The target is a TET-associated glycosyltransferase domain-containing protein from Bclasvirinae, possibly a single domain of it: MQIAIPSYHRPARIAETTLPLLRRGGVDMSTVTVFLTDETELEAYRPTIEQFGINVEVGHAVGMAAAANHIARAYPVGTQLVRIDDDVSSIVRRVDDKTLAEVEDITALFERGFREAAGTLWCVYPAANPFYMADRVRRSGLWYAEGCLFGYEVTGQGHELVSVDHGEDYERSIKFFEARGAITRLDGYSFKSKFWKEPGGMQETRTPENIMAGLTSITRRYPDLARLYYNAAGRPNLRLKVIR

The starting design is a 75-residue minibinder: MTEDDLAEVARGYLRDPSPAMTQILAEAVVNAPPDVVRSLVRSDPSLARFAGAMMPEVLRELGFTEEEIERFARL

This is the structural model for those sequences.
């Protein structure tokens, strides 16, 4: 099992959140690789790489699609690959409809994700709210695989590759569903981010035009599975068809 | 899915209409009683807009009129 973390312009953030989380969760840190966008970032990340004893891979292009595809191509076929964001402060389990507990053995959770996945993408519930979550595993249908934490076995067949910098998690969810007939989702688990940003929780370089370009690319290609709409705050977003 | 549970999910979406809350509400709507869904959608313009992104066959199964389905699609 290998763990890939894309990171851009925030070495302190990964060092304060995702890396300590994985280490205290019992992850073998030698299986963790940070994926950087170019060589100019390496010196800024070097102290963190050394502190946590992790691997580094340096890419050649900026953007969410470039990072996702670099990660997908960096591992041999048959690799059990977990992708986690660089700003995750905790991974949580639903205890009951009012209570979350931190997952103590993260390696065991990821191993369960691959056991449940049955040859497709596995993911967790997209919001850390015990009222919405359930002690349930979704093993069929199309489910939103939020891009913060998910895993897949590297197949070399290209359905993990994405083409948009915005909405790539929608694109990935659809591609795995079409290729494998299901998304696996562990509804009893989720994640929390410590450093989310006010402007729509969006990355610093996102613009309305770039967001719309990504969303319309997806809806043009998958009109029966995704619809463009404007949410309650007036922002464009996607609706995936609920397929159980 | 009870009426109170759906109302709580809808309030969560209206407070923070993130991509996650969008999909959470979409999942809740297909599991709720149709009369509860219709009441909520008819009572709030933002939920009417949310309904406009649903597949028309889902809206028909929920008991919306063709006139309503056409109106939602224009929101």
């Amino acid at each position: 099992m290998q763990i890939a973390i894309p990171s851009y312009h925030r070495p302190a953030r990964i060092a304060e959140t995702t890396l300590p989380l994985l280490r205290r969760g019992g992850v073998d840190m030698s299986t963790v690789t940070v994926f950087l966008t170019d060589e100019t970032e390496l010196e800024a990340y070097r102290p963190t790489i050394e502190q946590f004893g992790i691997n580094v891979e340096v890419g050649h292009a900026v953007g969410m699609a470039a990072a996702a595809n670099h990660i997908a191509r960096a591992y041999p076929v048959g690799t059990q690959l977990v992708r986690i964001d660089d700003d995750v402060s905790s991974i949580v389990r639903r205890v009951d409809d009012k209570t979350l507990a931190e997952v103590e053995d993260i390696t065991a959770l990821f191993e369960r994700g691959f056991r449940e996945a049955a040859g497709t993408l596995w993911c967790v519930y997209p919001a850390a709210n015990p009222f919405y979550m359930a002690d349930r595993v979704r093993r069929s249908g199309l489910w939103y695989a939020e891009g913060c934490l998910f895993g897949y076995e590297v197949t070399g067949q290209g359905h993990e590759l994405v083409s948009v910098d915005h909405g790539e998690d929608y694109e990935r969810s659809i591609k795995f569903f079409e290729a494998r007939g299901a998304i696996t989702r562990l509804d009893g688990y989720s994640f929390k981010s410590k450093f989310w940003k006010e402007p729509g929780g969006m990355q610093e370089t996102r613009t309305p035009e770039n967001i719309m370009a990504g969303l319309t690319s997806i809806t043009r290609r998958y009109p029966d599975l995704a619809r463009l709409y404007y949410n309650a705050a007036g922002r464009p977003n996607l609706r995936l068809k609920v397929i159980r | 899915m009870t009426e109170d549970d759906l109302a709580e999910v809808a309030r969560g979406y209206l407070r923070d209409p993130s991509p996650a809350m969008t999909q959470i509400l979409a999942e809740a709507v297909v599991n709720a009683p149709p009369d509860v869904v219709r009441s909520l959608v008819r009572s709030d313009p933002s939920l009417a807009r949310f309904a406009g992104a649903m597949m028309p066959e889902v809206l028909r199964e929920l008991g919306f009129t063709e006139e309503e389905i056409e109106r939602f699609a224009r929101l």

The binder's first helix lies against target Phe131 and Tyr132, its second runs past Trp143 and Tyr144 toward Arg244, and its later residues meet the strands carrying Arg227, Tyr229 and Arg239. Throughout, residues numbered above 100 are the target's, and the rest are the binder's. All structures and binding outcomes here are computed, not measured.

Each candidate edits the baseline, the best design so far, and its edits carry forward only where stated.

Val9 touches Tyr132, Tyr13 hydrogen-bonds to Ala232's backbone, and Glu57 pairs with Lys241. Were the binder to carry V9M, Y13K and E57Q, how would it fare?

Result: Likely far worse than the baseline. No reliable pose emerges, so no single edit can be blamed.

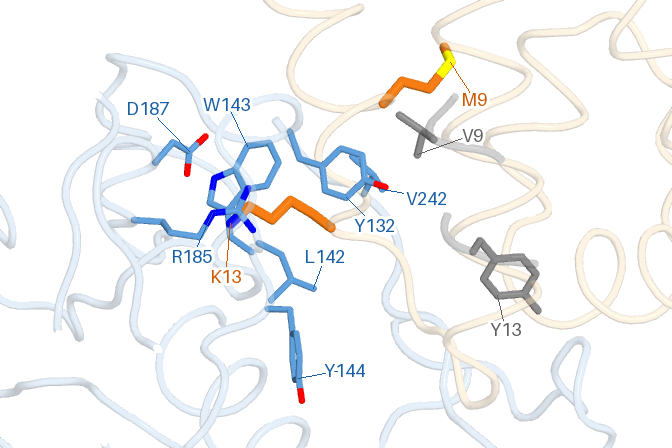
Y13K and V9M overlaid on the baseline pose near Tyr132 and Trp143, with old side chains gray, new ones orange and target residues blue. Only one of the repeated predictions is pictured each time, with dashes for its possible hydrogen bonds; the description keeps to bonds found in a majority of the models.

Pro19 rests on Tyr144, Glu27 forms a salt bridge with Arg185, and Phe50 lies against Arg239. What is the outcome of P19G, E27P and F50Y?

Result: Severely impaired predicted binding, with no trustworthy placement. Glycine and a mid-helix proline may destabilise the second helix.

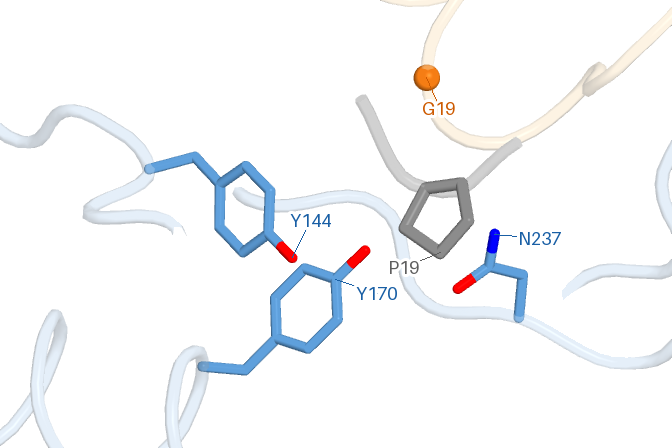
P19G overlaid on the baseline pose beside Tyr144 and Asn237.

Asp5 touches Phe131, Ile24 nestles among Tyr125, Pro126 and Tyr132, and Glu27 pairs with Arg185. Are D5V, I24M and E27Y likely to strengthen binding?

Result: No, they probably weaken it greatly. The pose is uncertain, but tyrosine cannot supply glutamate's charge.

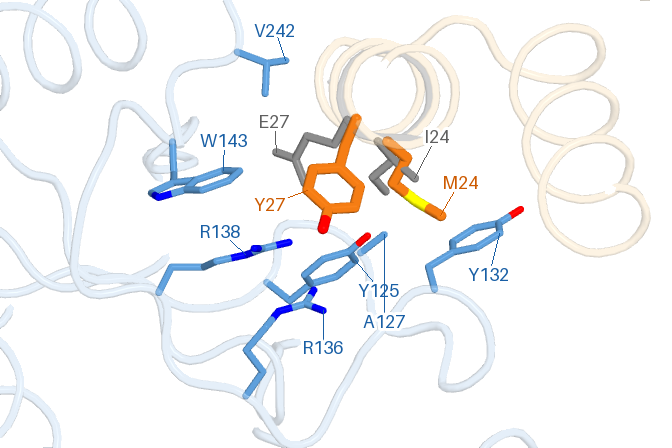
E27Y and I24M overlaid near Tyr125, Tyr132 and Trp143.

Glu27 also touches Trp143 and Val242, Asn31 hydrogen-bonds to Arg244, and Met55 contacts Leu225, Arg227 and Lys241. True or false: E27L, N31G and M55D would boost affinity?

Result: False; predicted affinity falls sharply, without a dependable pose. Removing two polar partners of target arginines may contribute.

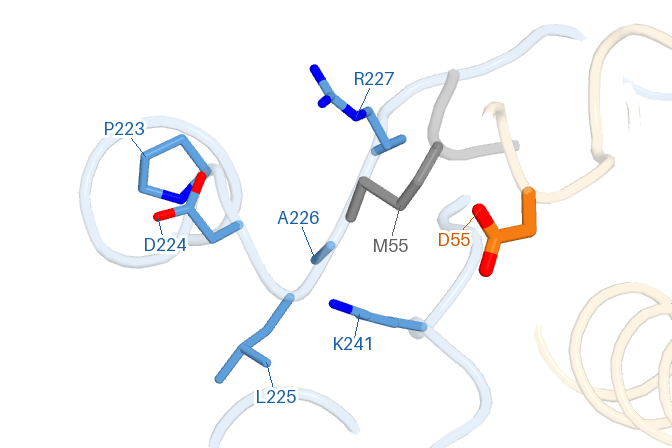
M55D overlaid near Leu225, Arg227 and Lys241.

Ser18 grazes Asn237, Glu27 pairs with Arg185, and Met54 just reaches Arg239. How would a binder carrying S18Q, E27M and M54W fare?

Result: Likely far worse, with its position unresolved. Methionine offers glutamate's reach without its charge, again suggesting that the acid matters.

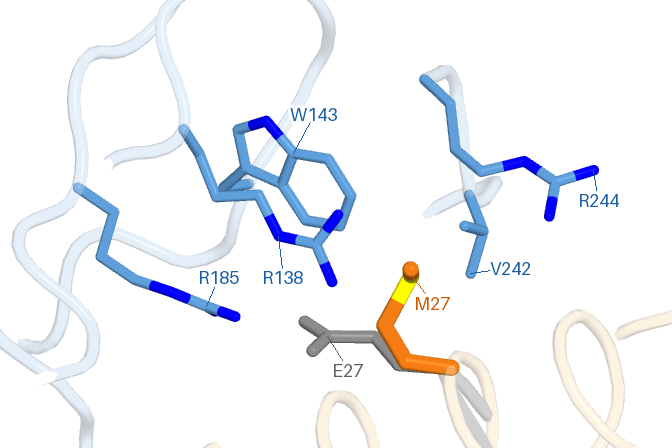
E27M overlaid among Trp143, Arg185 and Val242.

In the binder's first loop, Pro17 lies against Asn231, Ala232 and Ala233 while Ser18 skims Asn237; elsewhere, Glu57 pairs with Lys241. What do P17R, S18P and E57L do to binding?

Result: Binding is predicted to suffer greatly, and no pose is convincing. Moving the proline may reshape the loop.

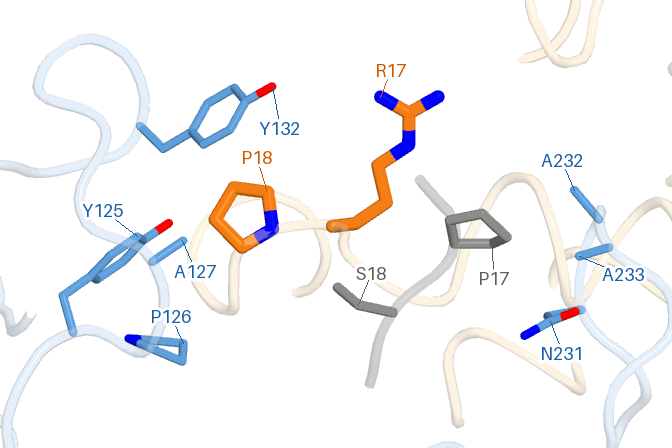
P17R and S18P overlaid near Asn231, Ala232 and Ala233.

Phe50's backbone hydrogen-bonds to Arg239, Ala53 touches Tyr229, and Glu57 pairs with Lys241. Are F50Q, A53S and E57L likely to strengthen binding?

Result: No, they are probably neutral. Gln50 leaves Arg239, but Ser53 bonds to Tyr230's backbone and Leu57 meets Arg227, Tyr229 and Arg239, so gains may offset losses.

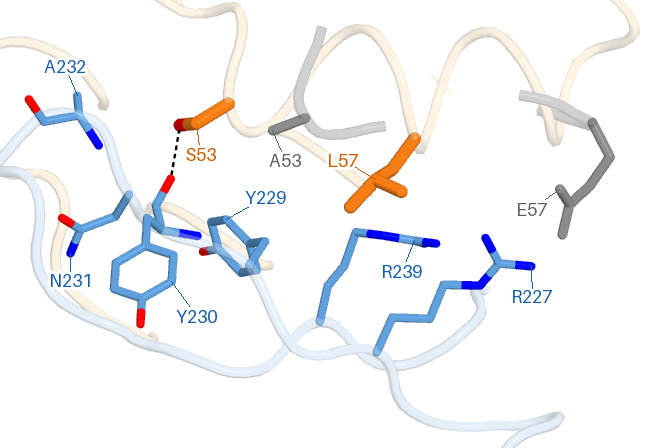
A53S and E57L near Tyr229, Tyr230 and Arg239, with the old binder overlaid on the new pose.

Glu8 touches Phe131, Asn31 hydrogen-bonds to Arg244, and Met54 grazes Arg239. True or false: E8R, N31D and M54L would boost affinity?

Result: True, predicted affinity rises, and all three edits enter the baseline. Arg8 stays on Phe131, Asp31 forms salt bridges with Arg138 and Arg244, and Leu54's backbone bonds to Arg239. An acid between arginines plausibly helps, though its effect is not isolated.

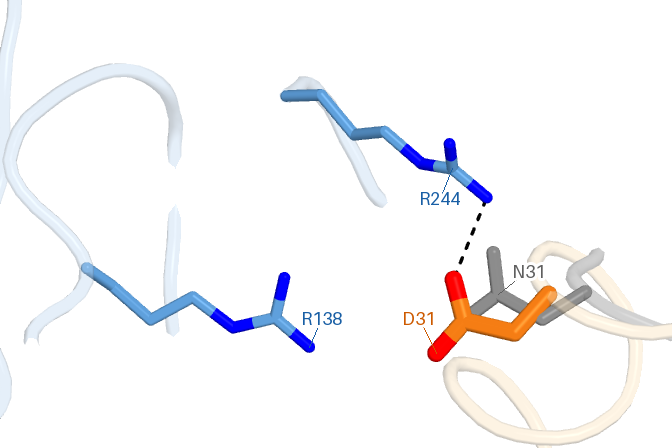
N31D beside Arg138 and Arg244.

Pro17 rests on the Asn231 to Ala233 stretch, Met55 now touches Arg227, Arg239 and Lys241, and Glu57 pairs with Arg227. Were the binder to carry P17Y, M55W and E57L, how would it fare?

Result: Likely worse. Trp55 covers more surface and Tyr17 adds a backbone bond to Asn237, but Leu57 disengages and Tyr13 loses Ala232, which may outweigh those gains.

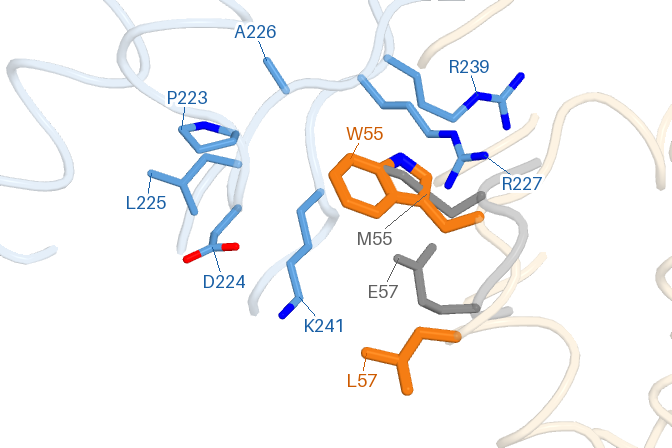
M55W and E57L near Leu225, Arg227 and Arg239.

Asp5 touches Phe131, Tyr13 bonds to Ala232, and Gln23 lies against Tyr144 while hydrogen-bonding to Leu240's backbone. What is the outcome of D5M, Y13K and Q23H?

Result: Impaired predicted binding. His23 keeps the bond and Met5 adds Tyr132, but the pose shifts, Lys13 has no lasting contact, and Pro17 leaves Asn231. Tyr13 may help hold this edge in place.

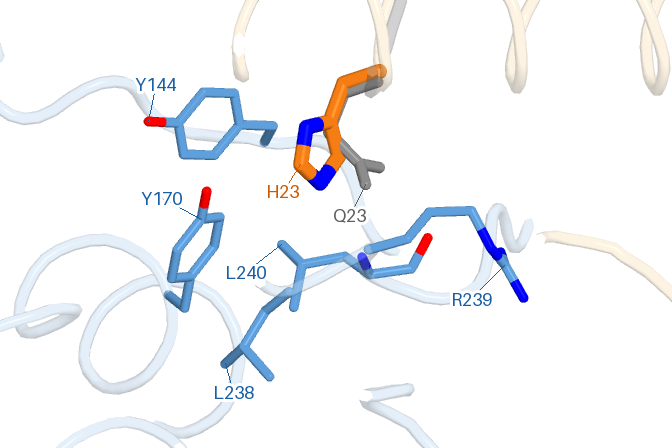
Q23H among Tyr144, Tyr170 and Leu240.

Tyr13 and Gln23 bond to the target's backbone, while Ile24 sits against Tyr125, Pro126 and Tyr132. Are Y13S, Q23M and I24L likely to strengthen binding?

Result: No, they probably weaken it greatly. Both hydrogen bonds vanish and Leu24 misses Tyr132. Met23 still touches Tyr144 and Leu240, but such packing apparently cannot compensate.

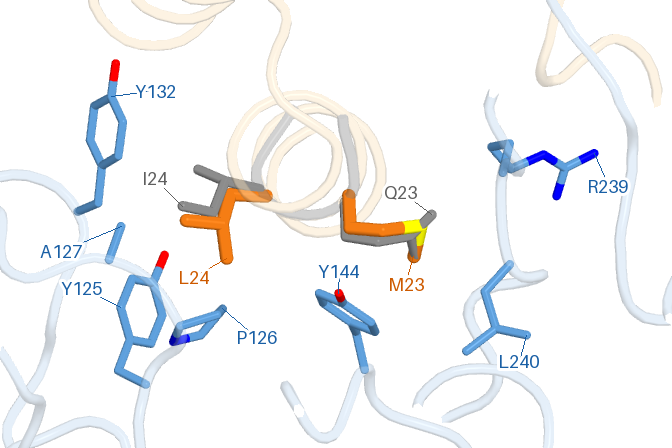
Q23M and I24L near Tyr125, Tyr132, Tyr144 and Leu240.

Pro17 contacts Asn231, Glu27 pairs with Arg185, and Arg49 hydrogen-bonds to Ala232's backbone. True or false: P17N, E27L and R49K would boost affinity?

Result: False; modelled affinity drops steeply, leaving no credible pose. The missing acid at position 27 is again a suspect.

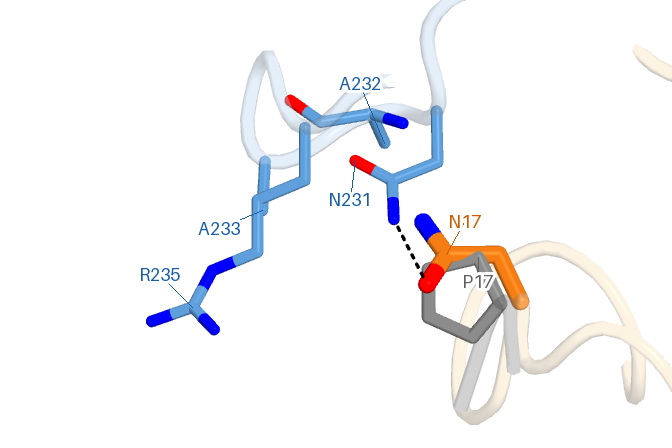
P17N beside Asn231, Ala232 and Ala233.

Val9 touches Tyr132, Gln23 bonds to Leu240, and Asp31 bridges Arg138 and Arg244. How would a binder carrying V9S, Q23Y and D31E fare?

Result: Likely far worse. Tyr23 bonds to the backbones of Leu142 and Tyr144, but Ser9 scarcely reaches Tyr132 and Glu31 keeps only Arg138. Side-chain length may matter alongside charge at position 31.

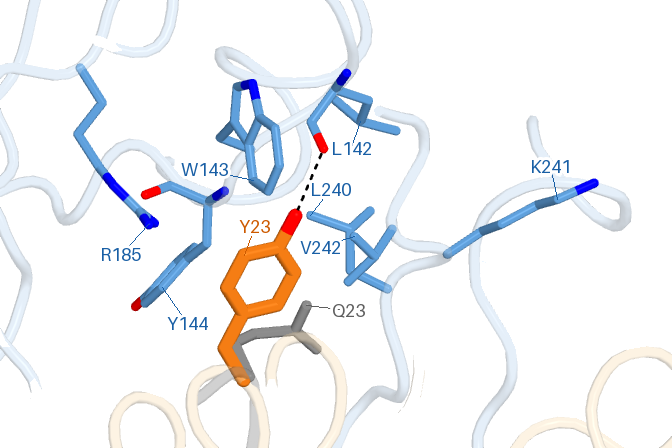
Q23Y among Leu142, Trp143, Tyr144 and Leu240.

Arg8 touches Phe131, Pro17 spans Asn231 to Ala233, and Ile24 meets Tyr125, Pro126 and Tyr132. What do R8M, P17I and I24M do to binding?

Result: Binding is predicted to be much weaker. Met8 retains Phe131, but Ile17 keeps only Asn231, Met24 trades Pro126 for Ala127, and Tyr13 loses Ala232. Proline's rigid ring may organise the binder's loop.

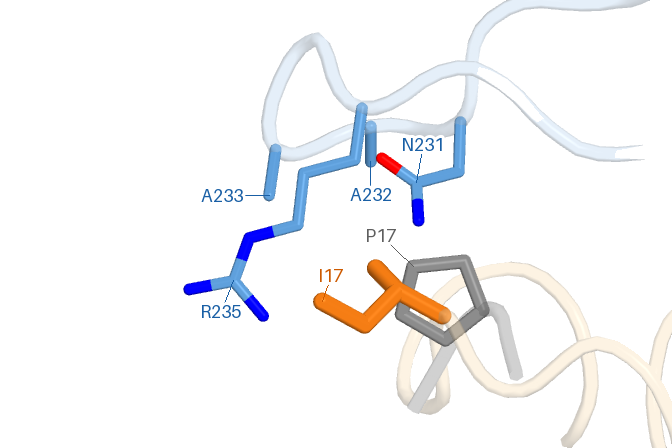
P17I near Asn231, Ala232 and Ala233.

Ala10 and Arg15, in the first helix, have no lasting target contact, while Val30 touches Val242 and bonds through its backbone to Arg244. Are A10L, R15E and V30E likely to strengthen binding?

Result: Yes, likely, and all three join the baseline. Leu10 and Glu15 remain off the interface, Glu30 keeps Val242, and Leu54 settles against Arg227, Tyr229 and Arg239. The edited residues' contacts do not explain the gain, though added negative charge may suit this arginine-rich site.

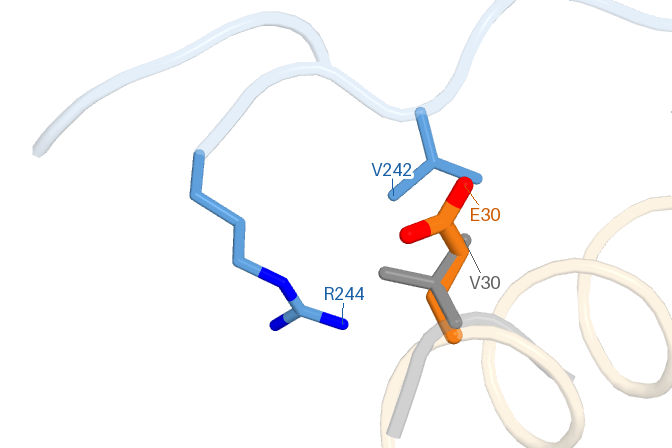
V30E beside Val242 and Arg244.

Val9 and Ile24 both lean on Tyr132, and Glu57 now only brushes Arg239. True or false: V9A, I24M and E57D would boost affinity?

Result: False; predicted affinity falls sharply. Ala9 and Met24 keep their partners and Asp57 pairs with Arg227 and Arg239, but the pose shifts. Asp5 loses Phe131 and Tyr13 loses Ala232, perhaps costing more than the new salt bridges return.

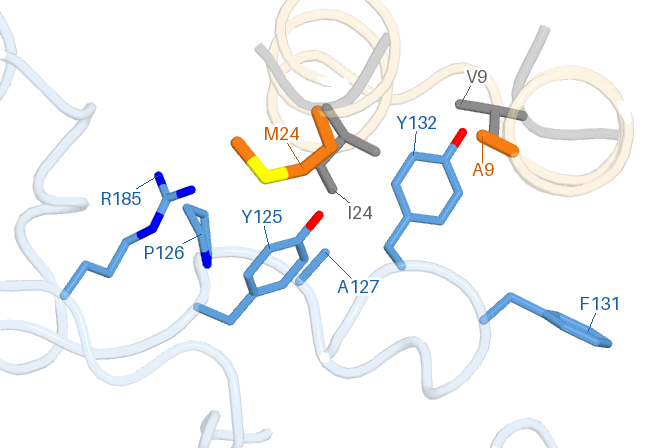
I24M and V9A near Tyr125, Pro126 and Tyr132.

Asp5 touches Phe131, Val9 touches Tyr132, and Leu54 lies across Arg227, Tyr229 and Arg239. Were the binder to carry D5E, V9A and L54I, how would it fare?

Result: Likely worse. Glu5 disengages, Tyr13 loses Ala232, and Ile54 keeps its backbone bond but rests only against Tyr229. Leucine's branching may fit these strands better.

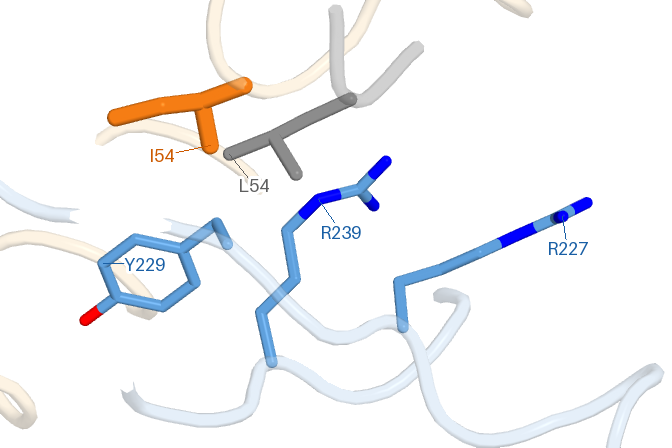
L54I against Arg227, Tyr229 and Arg239.

Arg8 touches Phe131, Tyr13 bonds to Ala232, and Glu30 touches Val242. What is the outcome of R8Y, Y13H and E30Y?

Result: Severely impaired predicted binding. Both new tyrosines keep the old partners, but His13 turns to Tyr132 and Pro17 loses Ala232, Ala233 and its bond to Asn231. A looser hold on that target loop is a plausible cause.

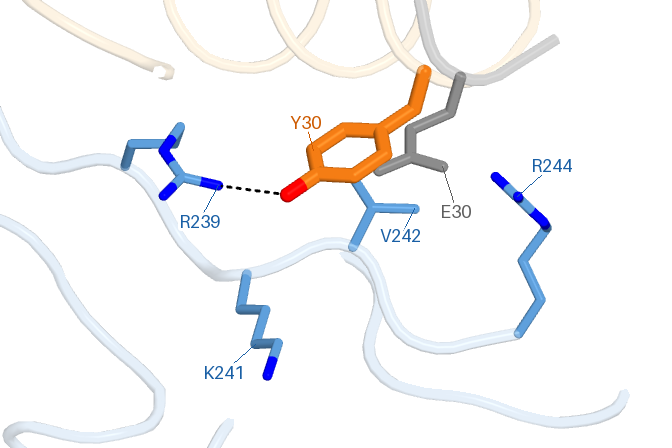
E30Y near Val242 and Arg244.

The best design overall carries E8R, A10L, R15E, V30E, N31D and M54L, and is predicted to bind far better than the start, with a confidently modelled interface: MTEDDLARVLRGYLEDPSPAMTQILAEAVEDAPPDVVRSLVRSDPSLARFAGALMPEVLRELGFTEEEIERFARL

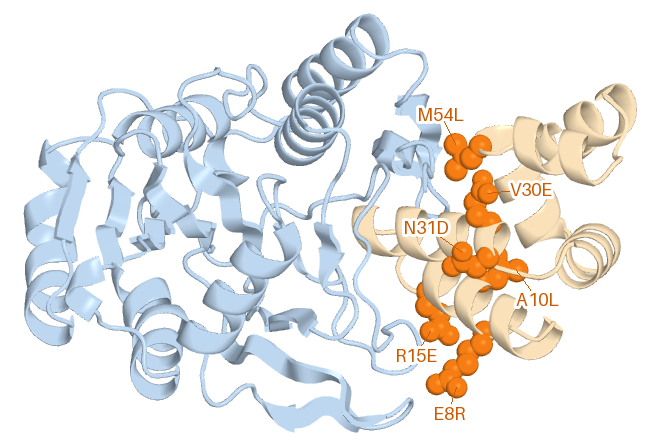
The final complex, with the target pale blue, the binder pale orange and side chains that differ from the start as orange spheres.

Because edits always come in groups, each preference is an inference. The predictions favor a second helix with branched, hydrophobic Ile24 against Tyr125, Pro126 and Tyr132, Gln23 hydrogen-bonding to Leu240's backbone, and acids facing arginines: Glu27 at Arg185, and the shorter Asp31 between Arg138 and Arg244. Around it, they favor compact Val9 on Tyr132, aromatic Tyr13 and rigid Pro17 at the Ala232 loop, and leucine at position 54 across Arg227, Tyr229 and Arg239. They argue against removing Glu27's charge, replacing Tyr13 or Pro17, or reshaping positions 9, 23 and 24, and against adding bulk or salt bridges at the expense of these contacts.